# Exploring an antibody interface with 4a-hydroxytetrahydrobiopterin dehydratase

The target is a bacterial 4a-hydroxytetrahydrobiopterin dehydratase: MWAEDNGKLKKTFEFKDFQEAFGFMTRIAFIAEAHNHHPNWSNVYNKVFIELTTHDAGNTVTEKDRKLAQAIDNI

The starting antibody Fv, with each chain numbered sequentially: VH: EVQLVQSGAEVKKPGSSVKVSCKASGGSFRDADVSWVRQAPGQGLEWMGGILPIFDATNYAQKFQGRVTITADESTSTAYMELSSLRSEDTAVYYCARGPFTDDDESYSWGQGTLVTVSS VL: NFMLTQPHSVSESPGKTVTISCTRSSGNIGKHNVYWYQQRPGSAPTTVIYRDDKRLSGVPDRFSGSIDSSSNSASLTISGLKTEDEADYYCQSYDGSLAEEVFGGGTKLTVL

Predicted starting complex, target first:
Amino acid sequence: MWAEDNGKLKKTFEFKDFQEAFGFMTRIAFIAEAHNHHPNWSNVYNKVFIELTTHDAGNTVTEKDRKLAQAIDNI
Amino acid sequence: EVQLVQSGAEVKKPGSSVKVSCKASGGSFRDADVSWVRQAPGQGLEWMGGILPIFDATNYAQKFQGRVTITADESTSTAYMELSSLRSEDTAVYYCARGPFTDDDESYSWGQGTLVTVSS
Amino acid sequence: NFMLTQPHSVSESPGKTVTISCTRSSGNIGKHNVYWYQQRPGSAPTTVIYRDDKRLSGVPDRFSGSIDSSSNSASLTISGLKTEDEADYYCQSYDGSLAEEVFGGGTKLTVL
């Protein structure tokens, strides 16, 4: 479940190990480019933290964010 | 070795709130996956929520969403869990648990538990 | 969401081997790490197995963890059973969709 907080959608993902986390991020990179909308994110070992916001809408959550969030969840 | 020491037992009335602390020694919570887990008398373990301080990220079990708040204070190496709108079924032992966030930290520890009794 | 189902109790004689199962009701158990905890009466839990099959430092090598993808289950196996192993045992895994940790219902191990 993506949390909406302070104009951002946020979610943490946990994987088996680093290889799975990095593979997930690689898949997101291709999806984000296809959407022309990119996350602010970080990774430590098997965890990936993702924030989504629309900067040119005043750093608020828009449909771009929700569509990317849904596409990420479907990986 | 990281040791977790929790605050003492509490007796609360229905409708009130409780805030349990969990202090780490021999390490900090910044590089940790910190969870709060409760156990009602004679029952199993139930995850309430957790905090990943390095991401400033919290997650709460759906059952407790809206009633639980988990925070961490890096300067004192202390995590907190606050549960509001207490009911008799919230009577339980509340545990904090720490696991590693990185692959080079194998530290897993549990606090001693804090009994919270909710009665009229 | 999913459940982790454990037997309510198991018993076995000293020196023998017991296996405690942990079956995941939906999703793939192999996709996330499984943890095992021991809780002796009146005490806080302690971690025995992390990341499916790794023993925490100080845990005897007679404890082992495994994953069986075909039955969608994890197992804790204790060989050379000792009376000190009498405890409740819990498995735990992760729900990626809800971002929640899920515990099994627990298994009471009796050593007779």

All structures and binding effects described here are computed, and none has been measured at the bench.

## 1. What does light His32→Asp do?

In CDR-L1, light His32 hydrogen-bonds to the backbone of target Glu14. With aspartate there, predicted binding is about the same, and the starting design remains the parent sequence, the one that new mutants are built on and compared with.

Asp32 only grazes target Glu14 and Lys16, and heavy Phe55 loses touch with target Asn43. Light Glu101 no longer sits near the like charge of Glu14, which may offset these losses.

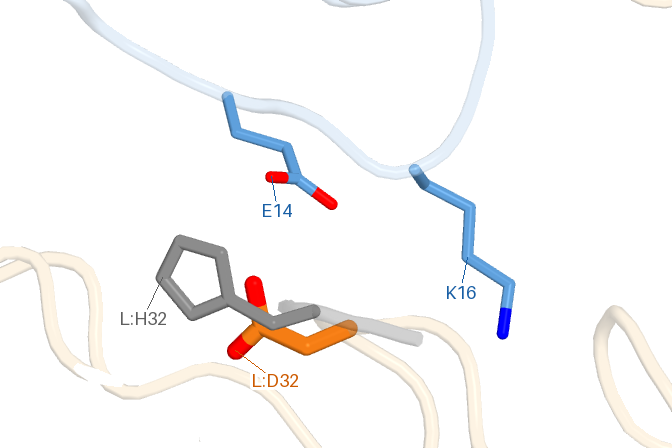
Light His32→Asp near target Glu14 and Lys16, with the old side chain gray, the new one orange and target residues blue. The close-ups each come from a single predicted structure, whose polar contacts are dashed; some don't hold up in repeat predictions, and the text doesn't count them.

## 2. How does heavy Phe101→Leu fare?

Heavy Phe101, in CDR-H3, rests against target Val44 and Lys47. The leucine mutant outperforms the starting design in silico and becomes the parent sequence.

Leu101 keeps only the Val44 contact, so the contacts do not explain the gain. A smaller hydrophobic side chain may simply fit more comfortably.

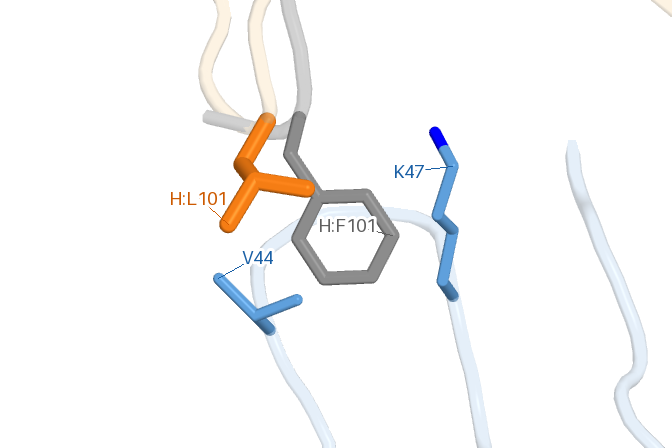
Heavy Phe101→Leu beside target Val44 and Lys47.

## 3. What follows from heavy Ala57→Leu?

Heavy Ala57, in CDR-H2, lies against target Phe49. Leucine is predicted to weaken binding greatly, so alanine stays.

Leu57 still meets Phe49, now joined by heavy Leu52, but heavy Asp33 stops packing against target Lys47. The extra bulk may crowd a space that suits a methyl group.

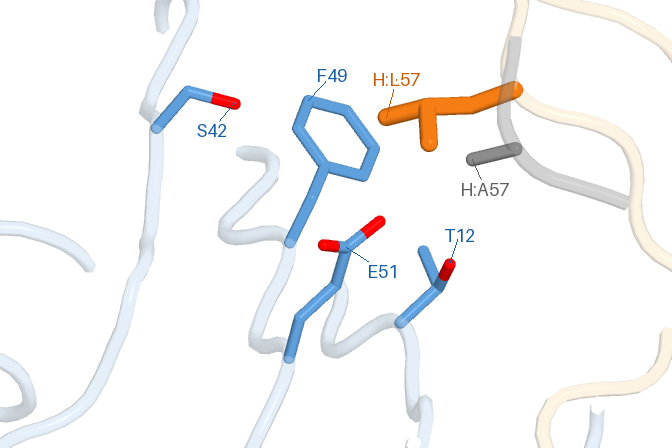
Heavy Ala57→Leu with target Thr12, Ser42, Phe49 and Glu51.

## 4. What happens with light Asp52→Gln?

Light Asp52, in CDR-L2, forms a salt bridge with target Lys16. Predicted affinity decreases with glutamine, and the mutation is dropped.

Gln52 hardly contacts the lysine, and the backbone of light His32 loses its hydrogen bond to it too. A neutral amide probably cannot replace the attraction between opposite charges.

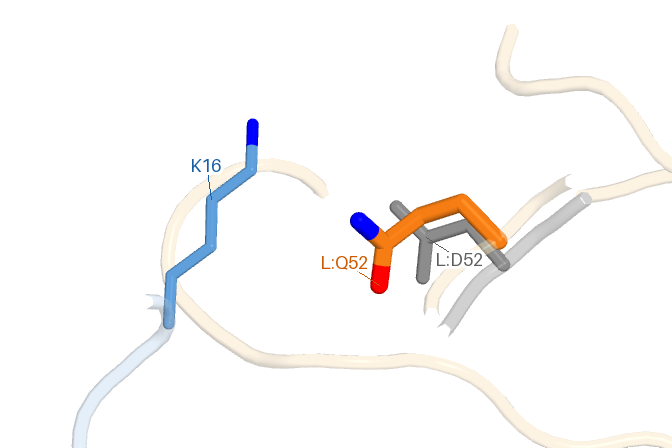
Light Asp52→Gln beside target Lys16.

## 5. What is the effect of light Gly30→Glu?

Light Gly30, in CDR-L1, hydrogen-bonds through its backbone to target Lys16. Glutamate leaves predicted affinity essentially unchanged, and the parent sequence stands.

The same bond persists, as it needs no particular side chain. The new carboxylate forms no salt bridge with Lys16, which may be why it adds nothing.

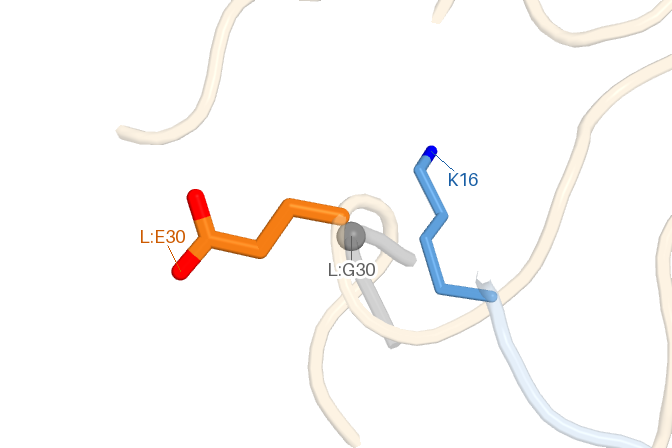
Light Gly30→Glu near target Lys16.

## 6. How does light Ala99→Ser compare?

Light Ala99, in CDR-L3, only brushes target Lys11 and Thr12. Predicted binding is stronger with serine, which joins heavy Leu101 in the parent sequence.

Ser99 hydrogen-bonds to the backbone of Thr12, and light Glu101 is no longer close to target Glu14. The likely benefit is a polar partner for the target's strand at little cost in bulk.

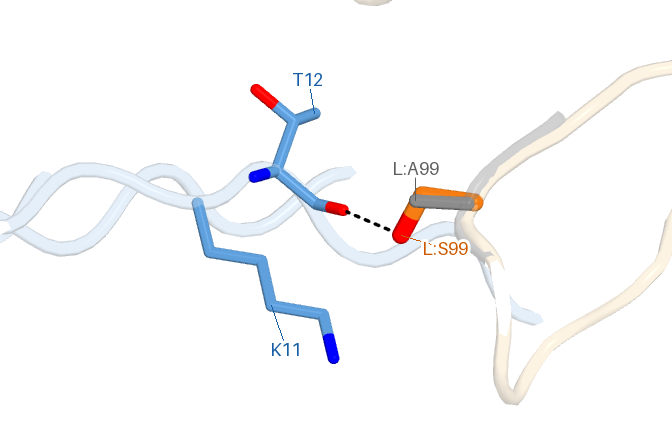
Light Ala99→Ser with target Lys11 and Thr12.

## 7. What comes of heavy Phe55→Ser?

The ring of heavy Phe55, in CDR-H2, covers target Ser42, Val44 and Phe49. The serine mutant underperforms in silico by a wide margin and is set aside.

Ser55 makes no lasting contact. Heavy Leu52 picks up Phe49 and light Tyr94 bonds to the backbone of target Glu14, while light Glu101 approaches that negative residue again. Uncovering a largely hydrophobic patch is probably the main cost.

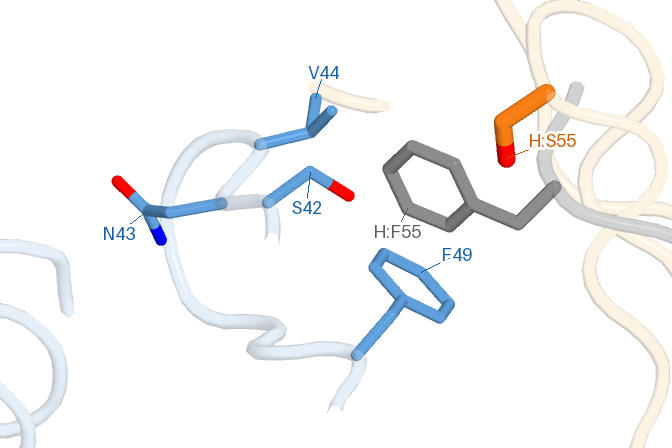
Heavy Phe55→Ser facing target Ser42, Asn43, Val44 and Phe49.

## 8. What does light Tyr94→Asp do?

Light Tyr94, in CDR-L3, leans on target Glu14. Predicted binding is weaker with aspartate, so tyrosine is retained.

Both Asp94 and light Glu101 now place negative charge near Glu14, suggesting repulsion. Light Arg51 gains contact with target Tyr45, but light His32 loses its bond to Glu14 and heavy Asp33 its packing against target Lys47.

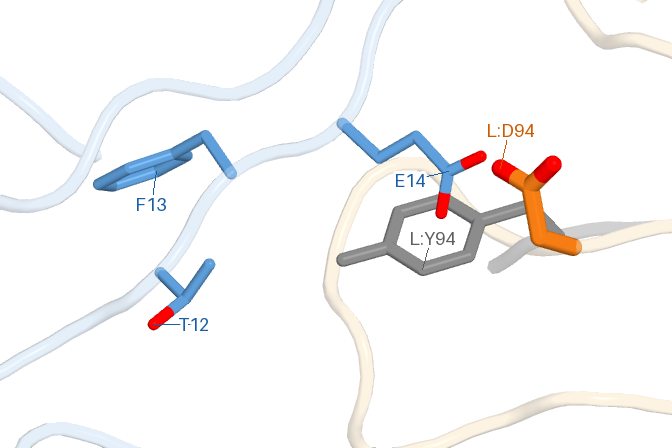
Light Tyr94→Asp alongside target Thr12, Phe13 and Glu14.

## 9. How does heavy Phe55→Lys fare?

This mutation puts a long, charged side chain where heavy Phe55 meets target Ser42, Val44 and Phe49. Predicted affinity decreases, and the parent sequence is kept.

Lys55 hydrogen-bonds to Ser42 and touches Phe49, as heavy Leu52 now does, but it gives up Val44. Heavy Asp33 also loses its packing against target Lys47. Lysine's reach may explain why it costs less than serine.

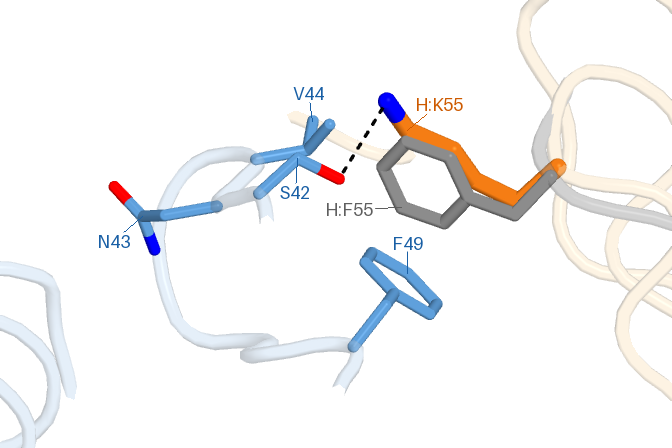
Heavy Phe55→Lys with target Ser42, Asn43, Val44 and Phe49.

## 10. What happens with light Asp52→Glu?

Here light Asp52, the salt-bridge partner of target Lys16, grows by one carbon. The mutation is predicted to weaken binding and is not adopted.

Glu52 keeps the salt bridge, but the backbone bond from light His32 to Lys16 disappears, as it did with glutamine. Charge alone seems insufficient: aspartate's shorter length may hold the lysine where both partners can reach it.

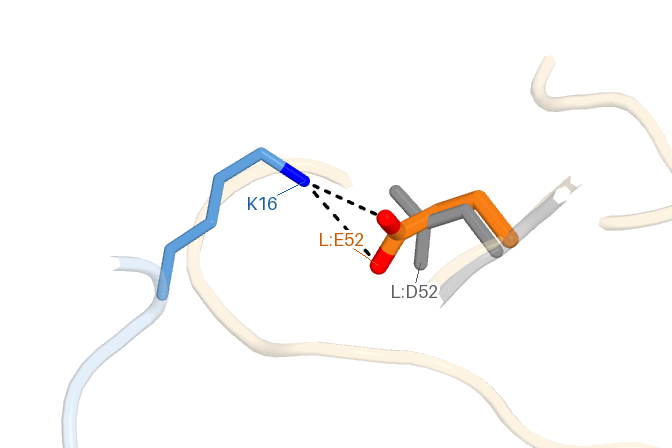
Light Asp52→Glu beside target Lys16.

## 11. What follows from light Tyr94→His?

A smaller, more polar ring replaces light Tyr94, which rests on target Glu14. This mutant underperforms the parent sequence in silico and is discarded.

His94 still touches Glu14, heavy Phe55 adds target Thr12 and Lys47, and light Gly96 gains a backbone bond to Glu14. However, heavy Asp33 loses its salt bridge to Lys47, and light His32 and Asn33 lose their bonds to the target backbone. Since both substitutions here disturb other contacts, tyrosine may help position the surrounding loops.

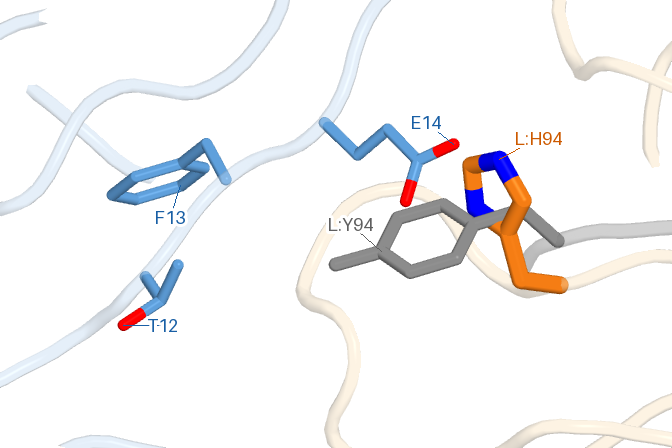
Light Tyr94→His near target Thr12, Phe13 and Glu14.

## 12. What is the effect of heavy Leu101→Arg?

Heavy Leu101 makes a hydrophobic contact with target Val44. With arginine, predicted affinity decreases sharply, so leucine stays.

Arg101 leaves Val44 and merely skims target Tyr45 and Lys47. Heavy Asp103 loses Tyr45, although light Asn33 gains a hydrogen bond to target Lys16. A long, positive side chain probably fits poorly at a nonpolar spot next to a lysine.

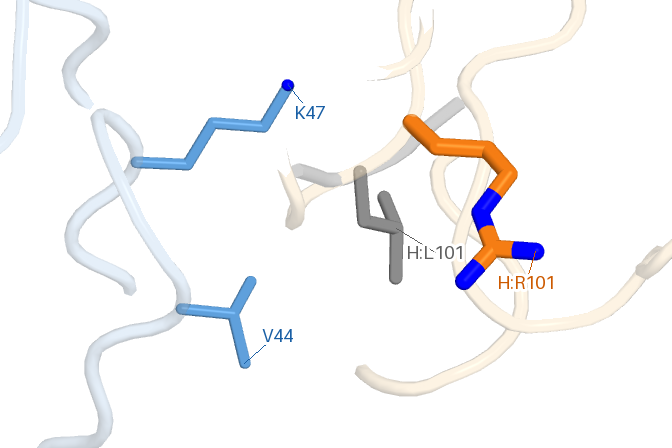
Heavy Leu101→Arg with target Val44 and Lys47.

## 13. How does light Asn33→Asp compare?

Light Asn33, in CDR-L1, lies along target Lys16 and hydrogen-bonds to its backbone. Predicted binding is weaker for the aspartate mutant, which is not carried forward.

Asp33 gains a salt bridge to Lys16, but the bond to the lysine's backbone goes, as does the one from light His32 to Lys16. Light Glu101 also nears target Glu14. Asparagine's side chain can donate a hydrogen bond, and that may matter more here than another charge.

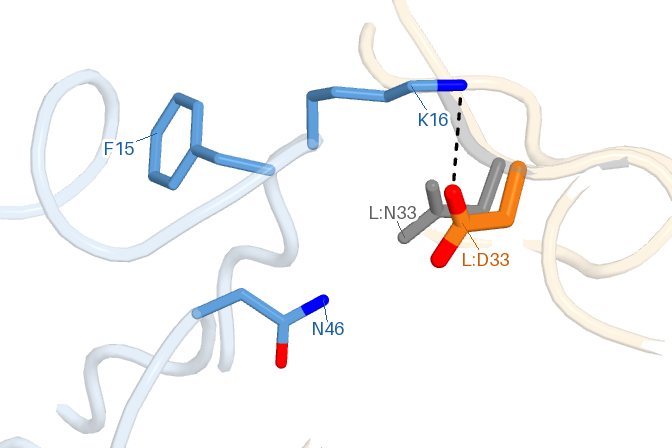
Light Asn33→Asp among target Phe15, Lys16 and Asn46.

## 14. What comes of light Lys31→Ile?

Light Lys31, in CDR-L1, has only glancing contact with target Phe15 and Lys16. The isoleucine mutant roughly ties in silico, leaving the parent sequence as it is.

Ile31 is just as loosely engaged, so the target probably senses little of the change in chemistry.

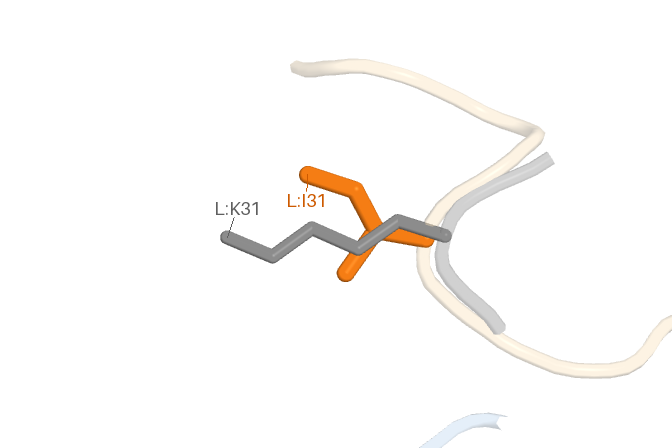
Light Lys31→Ile, with no target residue near enough to be drawn.

## 15. What does heavy Phe55→Val do?

A short, branched hydrophobic group replaces the heavy Phe55 ring over target Ser42, Val44 and Phe49. Predicted binding is much weaker, and phenylalanine remains.

Val55 reaches only Phe49, which heavy Leu52 also contacts. Heavy Asp33 stops packing against target Lys47, and light Glu101 sits close to target Glu14. Being hydrophobic is apparently not enough without the size to span the patch.

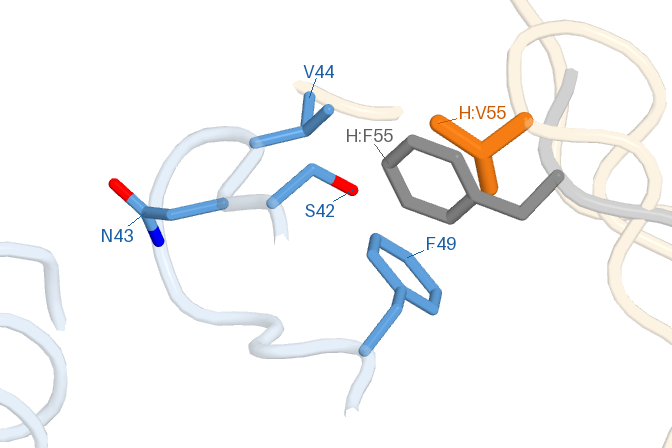
Heavy Phe55→Val opposite target Ser42, Asn43, Val44 and Phe49.

## 16. How does heavy Phe55→Ile fare?

Isoleucine, one carbon larger than valine, takes the place of heavy Phe55 at target Ser42, Val44 and Phe49. It is predicted to weaken binding, so the parent sequence holds.

Ile55 retains Val44 and Phe49 but misses Ser42. Coverage plausibly explains the pattern at this position: isoleucine and lysine reach more of the patch than valine and serine, and they cost less.

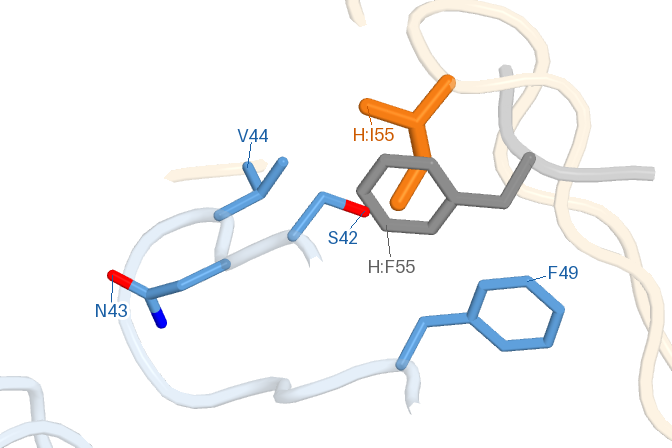
Heavy Phe55→Ile beside target Ser42, Asn43, Val44 and Phe49.

## 17. What happens with light Gly96→Gln?

Light Gly96, in CDR-L3, has no consistent contact with the target. Predicted affinity increases with glutamine, and this mutant becomes the parent sequence.

Gln96 settles against target Phe13 and hydrogen-bonds to the backbone of target Glu14. Heavy Asn59 and light Tyr94 gain hydrogen bonds to target Thr12, and heavy Phe55 reaches target Lys47. A long, neutral, polar side chain seems to bridge a gap without adding negative charge near Glu14.

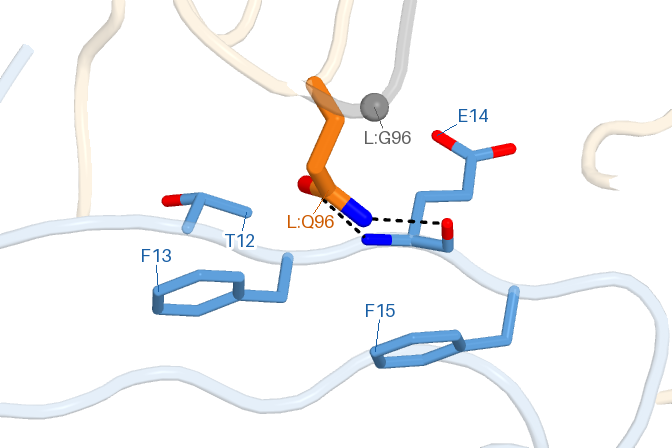
Light Gly96→Gln along target Thr12, Phe13, Glu14 and Phe15.

## What does this target want from a binder?

The best design combines heavy Phe101→Leu with light Gly96→Gln/Ala99→Ser. It far outperforms the starting design in silico, and its interface is modelled with confidence.

Its sequence is: VH: EVQLVQSGAEVKKPGSSVKVSCKASGGSFRDADVSWVRQAPGQGLEWMGGILPIFDATNYAQKFQGRVTITADESTSTAYMELSSLRSEDTAVYYCARGPLTDDDESYSWGQGTLVTVSS VL: NFMLTQPHSVSESPGKTVTISCTRSSGNIGKHNVYWYQQRPGSAPTTVIYRDDKRLSGVPDRFSGSIDSSSNSASLTISGLKTEDEADYYCQSYDQSLSEEVFGGGTKLTVL

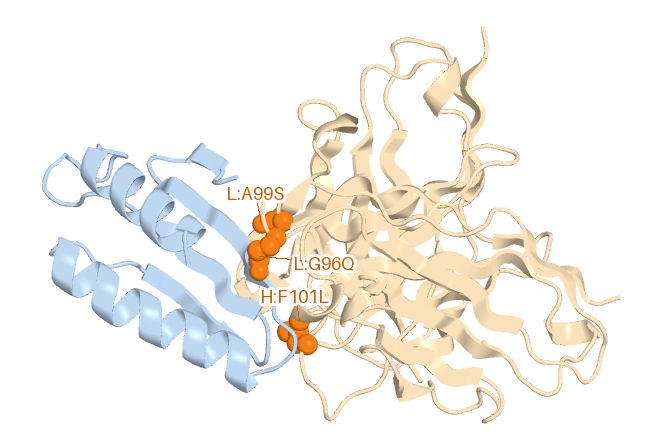
The whole final complex, with the target pale blue, the binder pale orange and the side chains that differ from the start as orange spheres.

On the heavy chain, the predictions favor well-sized hydrophobic side chains over target Val44 and Phe49: a broad phenylalanine at 55, a small alanine at 57 and leucine at 101. The largest predicted losses come from small residues at 55, leucine's bulk at 57 and arginine at 101.

Around target Lys16, they favor a short acid at light 52 and a neutral amide at light 33. Along the target strand from Thr12 to Glu14, they favor light Tyr94 together with uncharged side chains that hydrogen-bond to the backbone, light Gln96 and Ser99.

Light positions 30, 31 and 32 each tolerate the one mutation tried. Elsewhere on the light chain, the predictions argue against an acid at 94, next to target Glu14, and against pursuing a salt bridge to target Lys16 at the expense of the hydrogen bonds around it.